# Reading a minibinder interface, mutant by mutant

Our target was a polyketide cyclase.

Target sequence: MGGRFEGTVDIDRPVAEVFAFLANGENDRRFSPRVLEMAKRTDGPTGVGTVYASTVKDAGMKTRREFRITAFDPPGRIRWTEISKNLVTAEGGYDLEPVPGGGTRLRVFNDLEGHGVGKLLVGLALSAARKDADAFARRIKRAVEAS

Starting minibinder: SAEQLRKDIQFMLRELQNILPQFPPDEIADIKYAQRLIKALKKMLKYGVTEEEADRTAQELLDYYEELKREEQ

The structures and binding effects that follow, however believable, were all computed rather than measured.

## 1. D30->L

We began in the binder's second helix with D30->L, and the predicted effect was negative. The aspartate had rested against target L124, hydrogen-bonded to S127 and formed a salt bridge with K131. Leucine could offer neither polar interaction, which may explain the setback, but the mutant gave no reliable pose to inspect. The starting design remained the parent sequence.

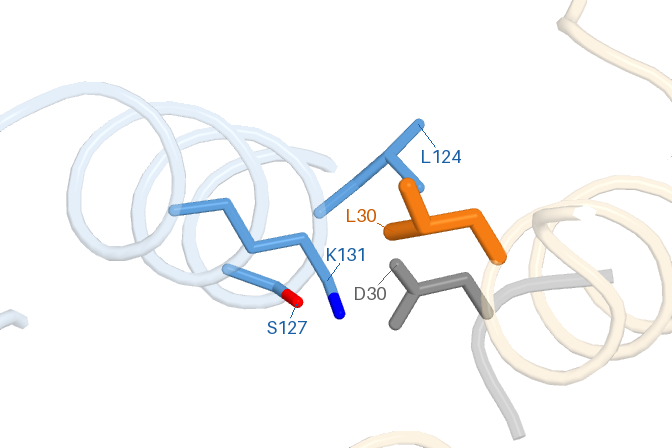
D30->L is shown near target L124, S127 and K131, with the old side chain in gray, the new one in orange and target residues in blue. Only one of the repeated predictions is pictured each time, with dashes for its possible hydrogen bonds; a bond that most other predictions lack is treated as absent in the text.

## 2. D30->A

With D30->A at the same position, predicted binding was again reduced, and the binder's placement was uncertain. Since a small side chain had fallen short as well as a larger one, crowding alone seemed an unlikely cause. More probably, both mutants missed the carboxylate that had faced target S127 and K131.

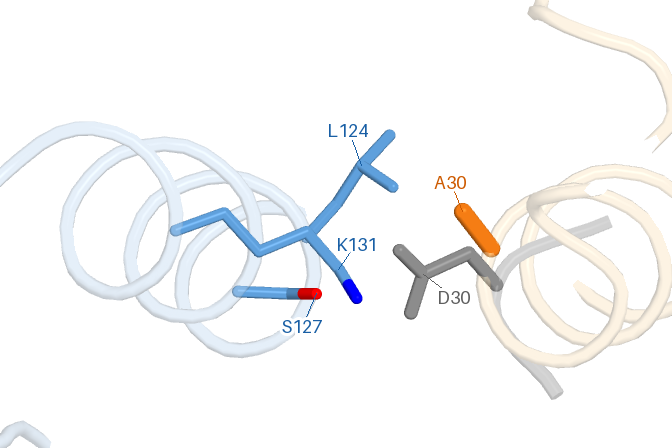
D30->A is shown beside target L124, S127 and K131.

## 3. L37->D

Further along the second helix, L37->D was predicted to be strongly deleterious. The binder's leucine had lain against target L120, one hydrophobic side chain on another. No trustworthy pose emerged for the aspartate, but pressing a charge against leucine would presumably have cost it water without supplying a polar partner.

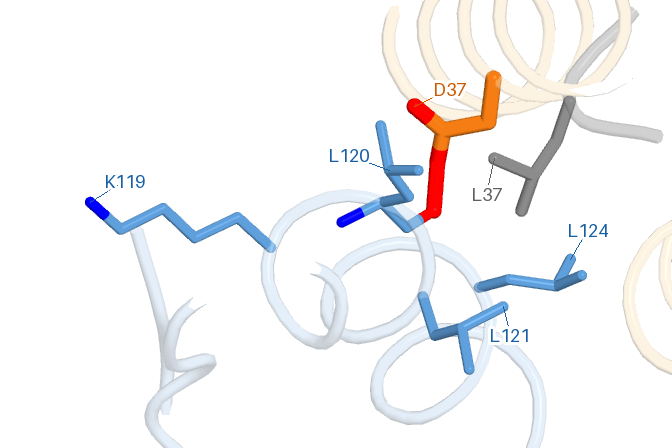
L37->D appears with target K119, L120, L121 and L124.

## 4. M12->V

In the first helix, M12->V was predicted to boost binding greatly, and this mutant became the parent sequence. Methionine had reached target L87, V117, L120 and L121, whereas the shorter valine touched only V117 and L121.

The change was felt across the binder. In the third helix, L62 gained contact with target K119 and L120, and Y65 formed a hydrogen bond to the backbone of target G123. Meanwhile, binder L5 and I9 eased away from target V117, and D30 lost its salt bridge to target K131. One reading was that the compact valine let the bundle settle more favorably around the target helix.

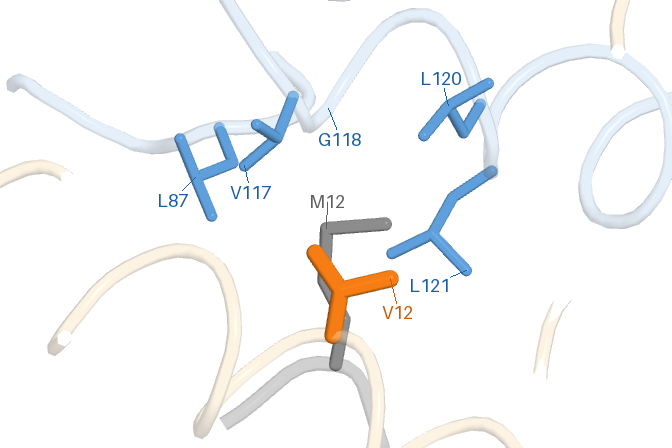
M12->V is shown among target L87, V117, G118, L120 and L121.

## 5. D30->L

On this new parent sequence, D30->L underperformed badly in silico and yielded no dependable pose. By now the aspartate had no salt bridge, although it still touched target L124 and hydrogen-bonded to S127. Its value therefore seemed to go beyond pairing with target K131, with the serine hydrogen bond a likely contributor.

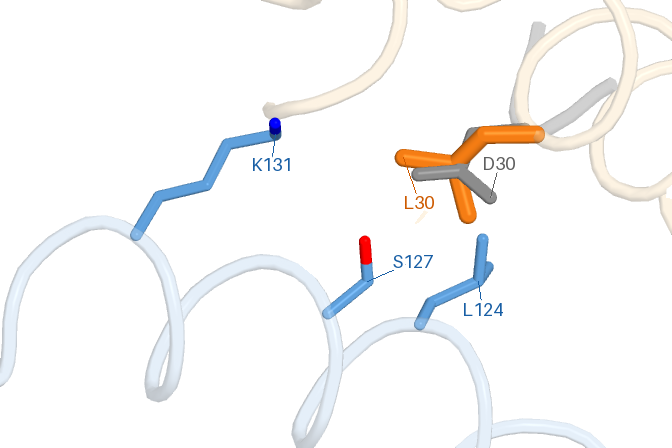
D30->L is drawn with target L124, S127 and K131.

## 6. L61->A

In the third helix, L61->A sharply reduced predicted binding. Leucine had sat against target L120, which alanine could scarcely reach, so the mutation probably left a gap in the hydrophobic packing. The salt bridge between binder D30 and target K131 returned, but that did not rescue the mutant.

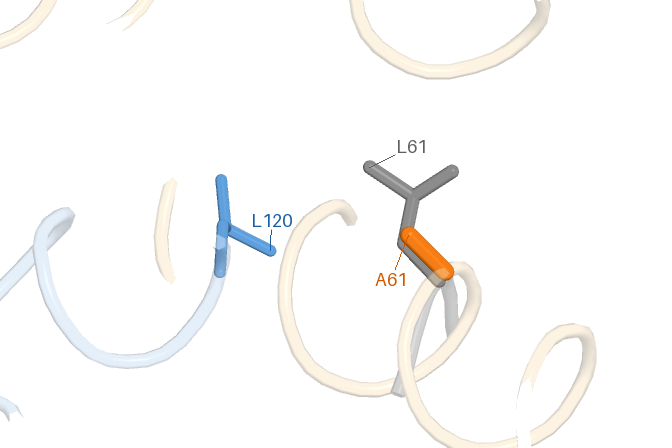
L61->A is shown opposite target L120.

## 7. Y33->W

Back in the second helix, Y33->W had a strongly negative predicted effect. Tyrosine had both leaned on target L124 and hydrogen-bonded to the backbone of target L120. Tryptophan kept the packing but lost the bond. Although binder L16 gained contact with target L124 and D30 regained its salt bridge, these apparently could not replace a well-placed tyrosine hydroxyl.

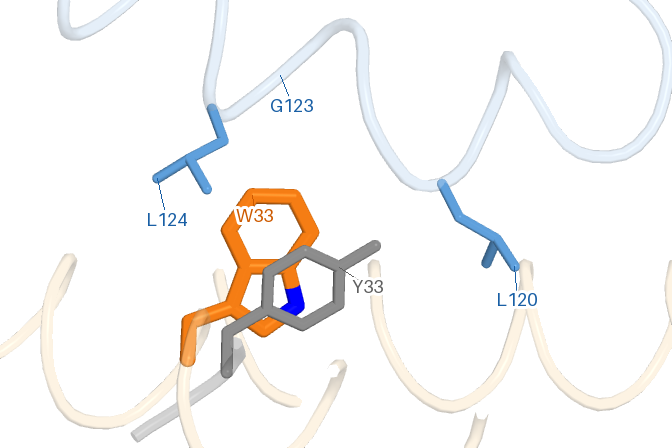
Y33->W appears alongside target L120, G123 and L124.

## 8. D8->W

The first-helix mutation D8->W was predicted to diminish binding severely. In the parent sequence, aspartate had touched target L87 and V117. Such hydrophobic neighbors might have seemed welcoming to tryptophan, yet the mutant could not be placed with confidence. The ring may have been too bulky, though we had no contacts to confirm that.

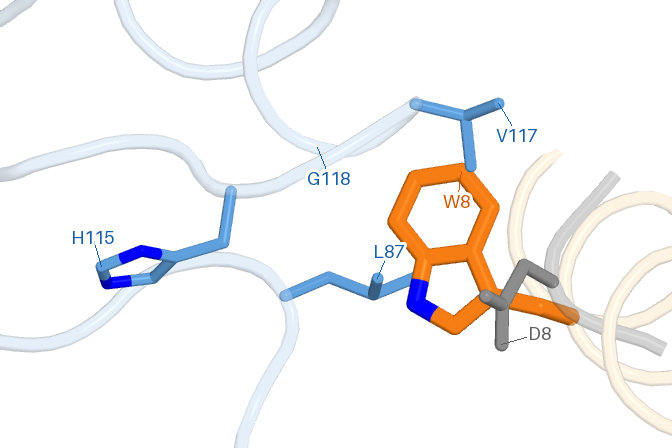
D8->W is overlaid on the pose of the parent sequence, near target L87, H115, V117 and G118.

## 9. E27->D

With E27->D, in the loop between the binder's first and second helices, predicted binding was essentially unchanged. Glutamate had lain along target K131 and formed a salt bridge with it. The shorter aspartate gave up the packing but preserved the charge pair, which appeared sufficient. The parent sequence kept E27.

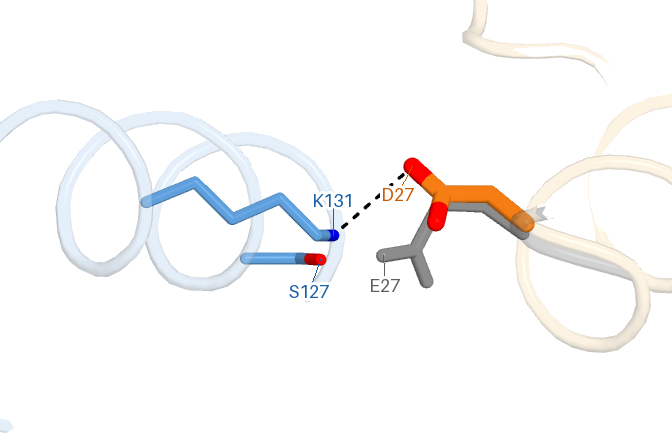
E27->D is shown with target S127 and K131.

## 10. L5->F

Near the start of the first helix, L5->F was predicted to be highly deleterious. Leucine had only grazed target V117, while phenylalanine pressed against G116 and V117, and the binder shifted. Binder I9 and M44 picked up target V117 and L120 respectively, and the D30 salt bridge reappeared.

Those gains came with losses, however. Binder D8 and F11 came away from target L87, and R14 left target M61. The ring seemed to have won its local contacts at the expense of a better overall fit.

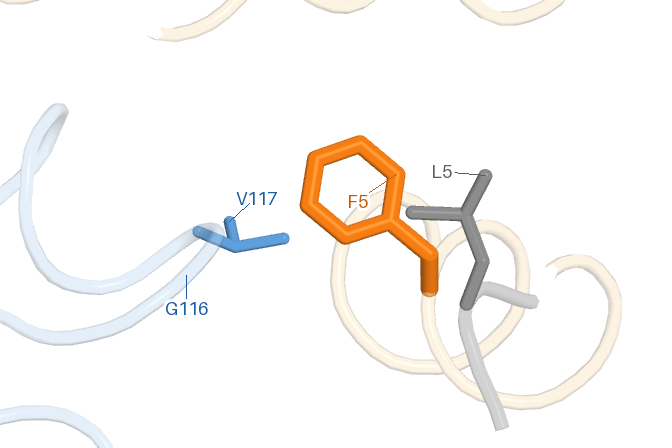
L5->F is drawn next to target G116 and V117.

## 11. F11->L

Also in the first helix, F11->L was predicted to be neutral. Leucine covered target M61 and L87, as phenylalanine had, suggesting that this patch could use a sizable hydrophobic partner with or without an aromatic ring. The mutation was not carried forward.

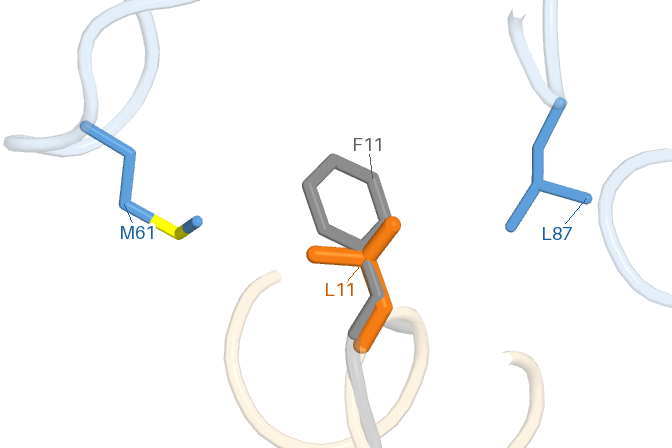
F11->L is shown facing target M61 and L87.

## 12. A58->V

In the third helix, A58->V improved predicted binding and joined M12->V in the parent sequence. Alanine had touched only target L120, whereas valine also reached V117 and K119. Elsewhere, binder E15 came into contact with target M61. The added methyl groups plausibly filled spare room beside the target helix.

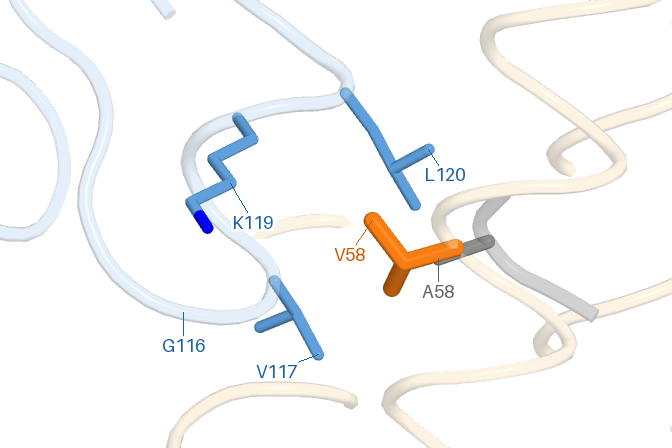
A58->V appears with target G116, V117, K119 and L120.

## 13. R14->K

The first-helix mutant R14->K performed about as well as the parent sequence in silico. Both side chains lay against target M61, probably because each had a long hydrocarbon stem beneath its positive charge. Arginine stayed.

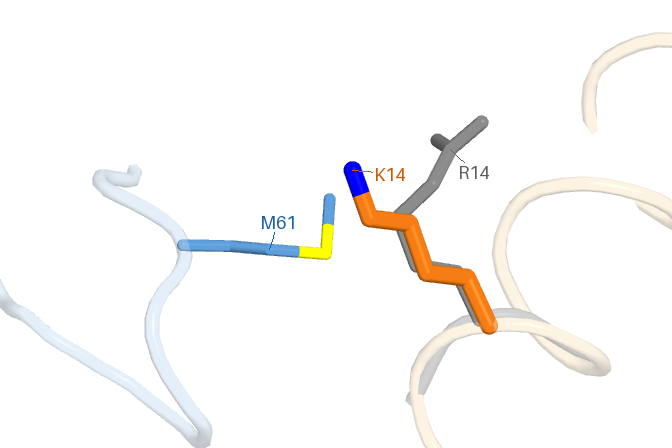
R14->K is shown beside target M61.

## 14. V58->F

Returning to the third helix, we saw V58->F leave predicted binding about the same. Phenylalanine held on to target V117 and L120 but lost K119, while binder D8 and I9 gained contact with target V117. Position 58 thus seemed to reward growth beyond alanine and merely tolerate further bulk. The parent sequence retained valine.

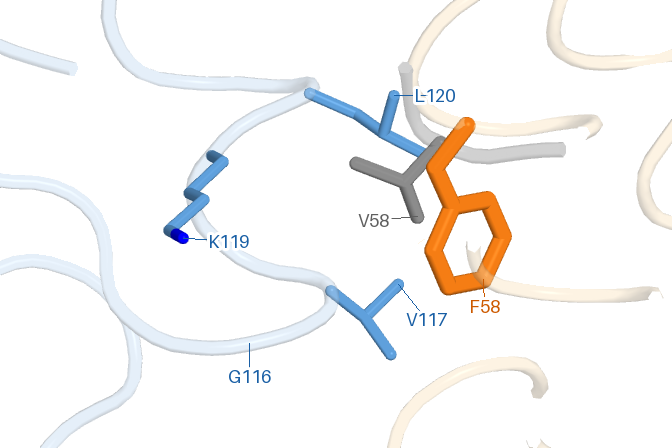
V58->F is drawn among target G116, V117, K119 and L120.

## 15. E15->A

For E15->A, in the first helix, the predicted effect was positive, and the mutant became the parent sequence. Glutamate had pressed against target M61 and L121. Alanine only brushed those residues and A59, while binder I19 gained contact with target A59. The benefit may have come from taking a charge off a hydrophobic surface, from making room for neighboring residues, or from both.

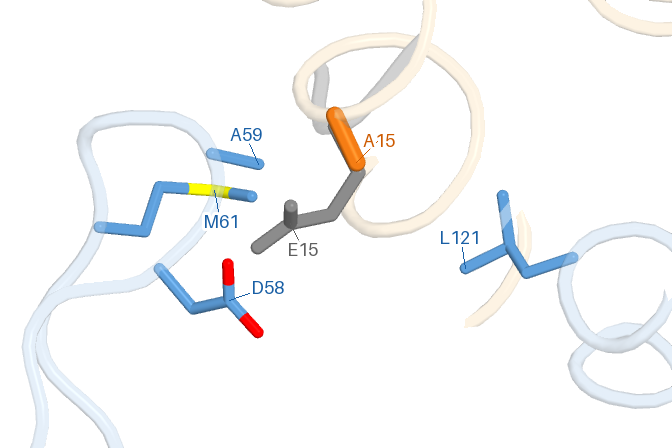
E15->A is shown near target D58, A59, M61 and L121.

## 16. R14->H

Next door, R14->H was predicted to be neutral and was not kept. Histidine met target M61, as arginine and lysine had. With such different side chains faring alike, this contact did not appear to demand a particular shape or a full positive charge.

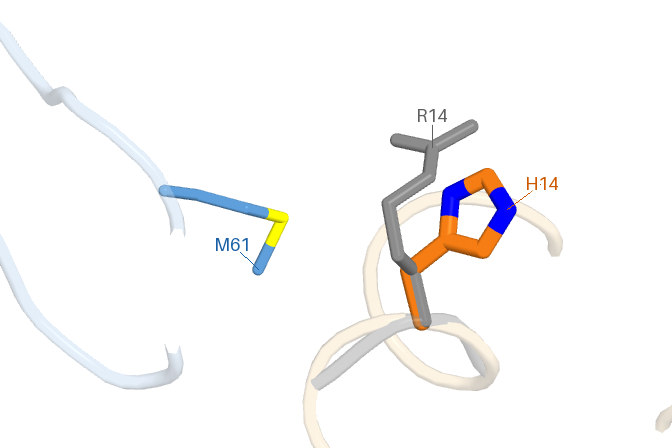
R14->H appears next to target M61.

## 17. E27->D

On the updated parent sequence, the loop mutation E27->D left predicted binding practically unchanged. Either acid formed the salt bridge with target K131, so side-chain length again seemed unimportant here. Glutamate remained.

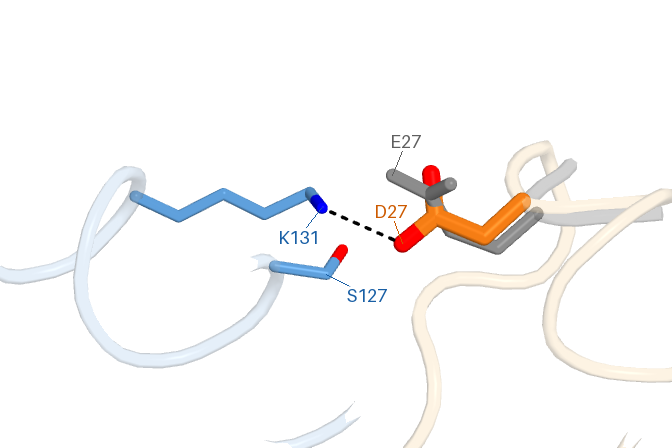
E27->D is drawn alongside target S127 and K131.

## What this target wanted from a binder

The best design carried M12->V + E15->A + A58->V. It far outperformed the starting design in silico, and its interface was predicted with confidence.

Final sequence: SAEQLRKDIQFVLRALQNILPQFPPDEIADIKYAQRLIKALKKMLKYGVTEEEADRTVQELLDYYEELKREEQ

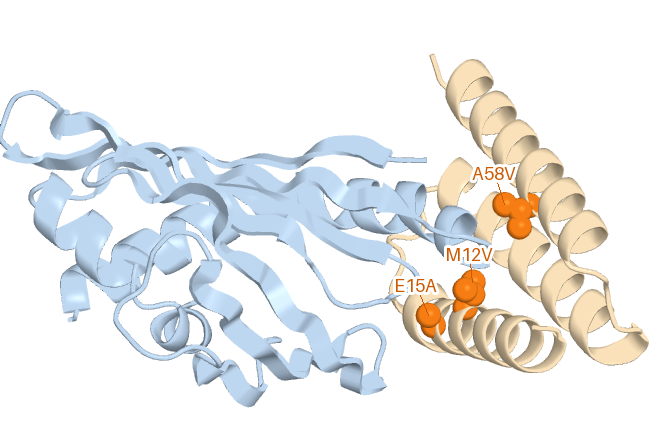
The whole final complex is shown with the target in pale blue, the binder in pale orange and the side chains that differ from the start as orange spheres.

The predictions favored a close hydrophobic fit around target V117, L120, L121 and L124. On the binder, that meant leucines at 37 and 61 against target L120, a compact valine at 12, and something larger than alanine at 58, where valine was enough. Toward target M61, they preferred alanine to glutamate at binder position 15, accepted phenylalanine or leucine at 11, and tolerated arginine, lysine or histidine at 14.

They also favored specific polar groups on the binder: Y33 for its hydrogen bond to the backbone of target L120, and D30 beside target S127. Either acid at position 27 served as a partner for target K131.

The changes they disfavored were a nonpolar residue at 30, an acid at 37, alanine at 61, tryptophan at 33, and bulky rings at 5 or 8. Extra contact alone was a poor guide, since smaller side chains at 12 and 15 touched less of the target and still improved predicted binding.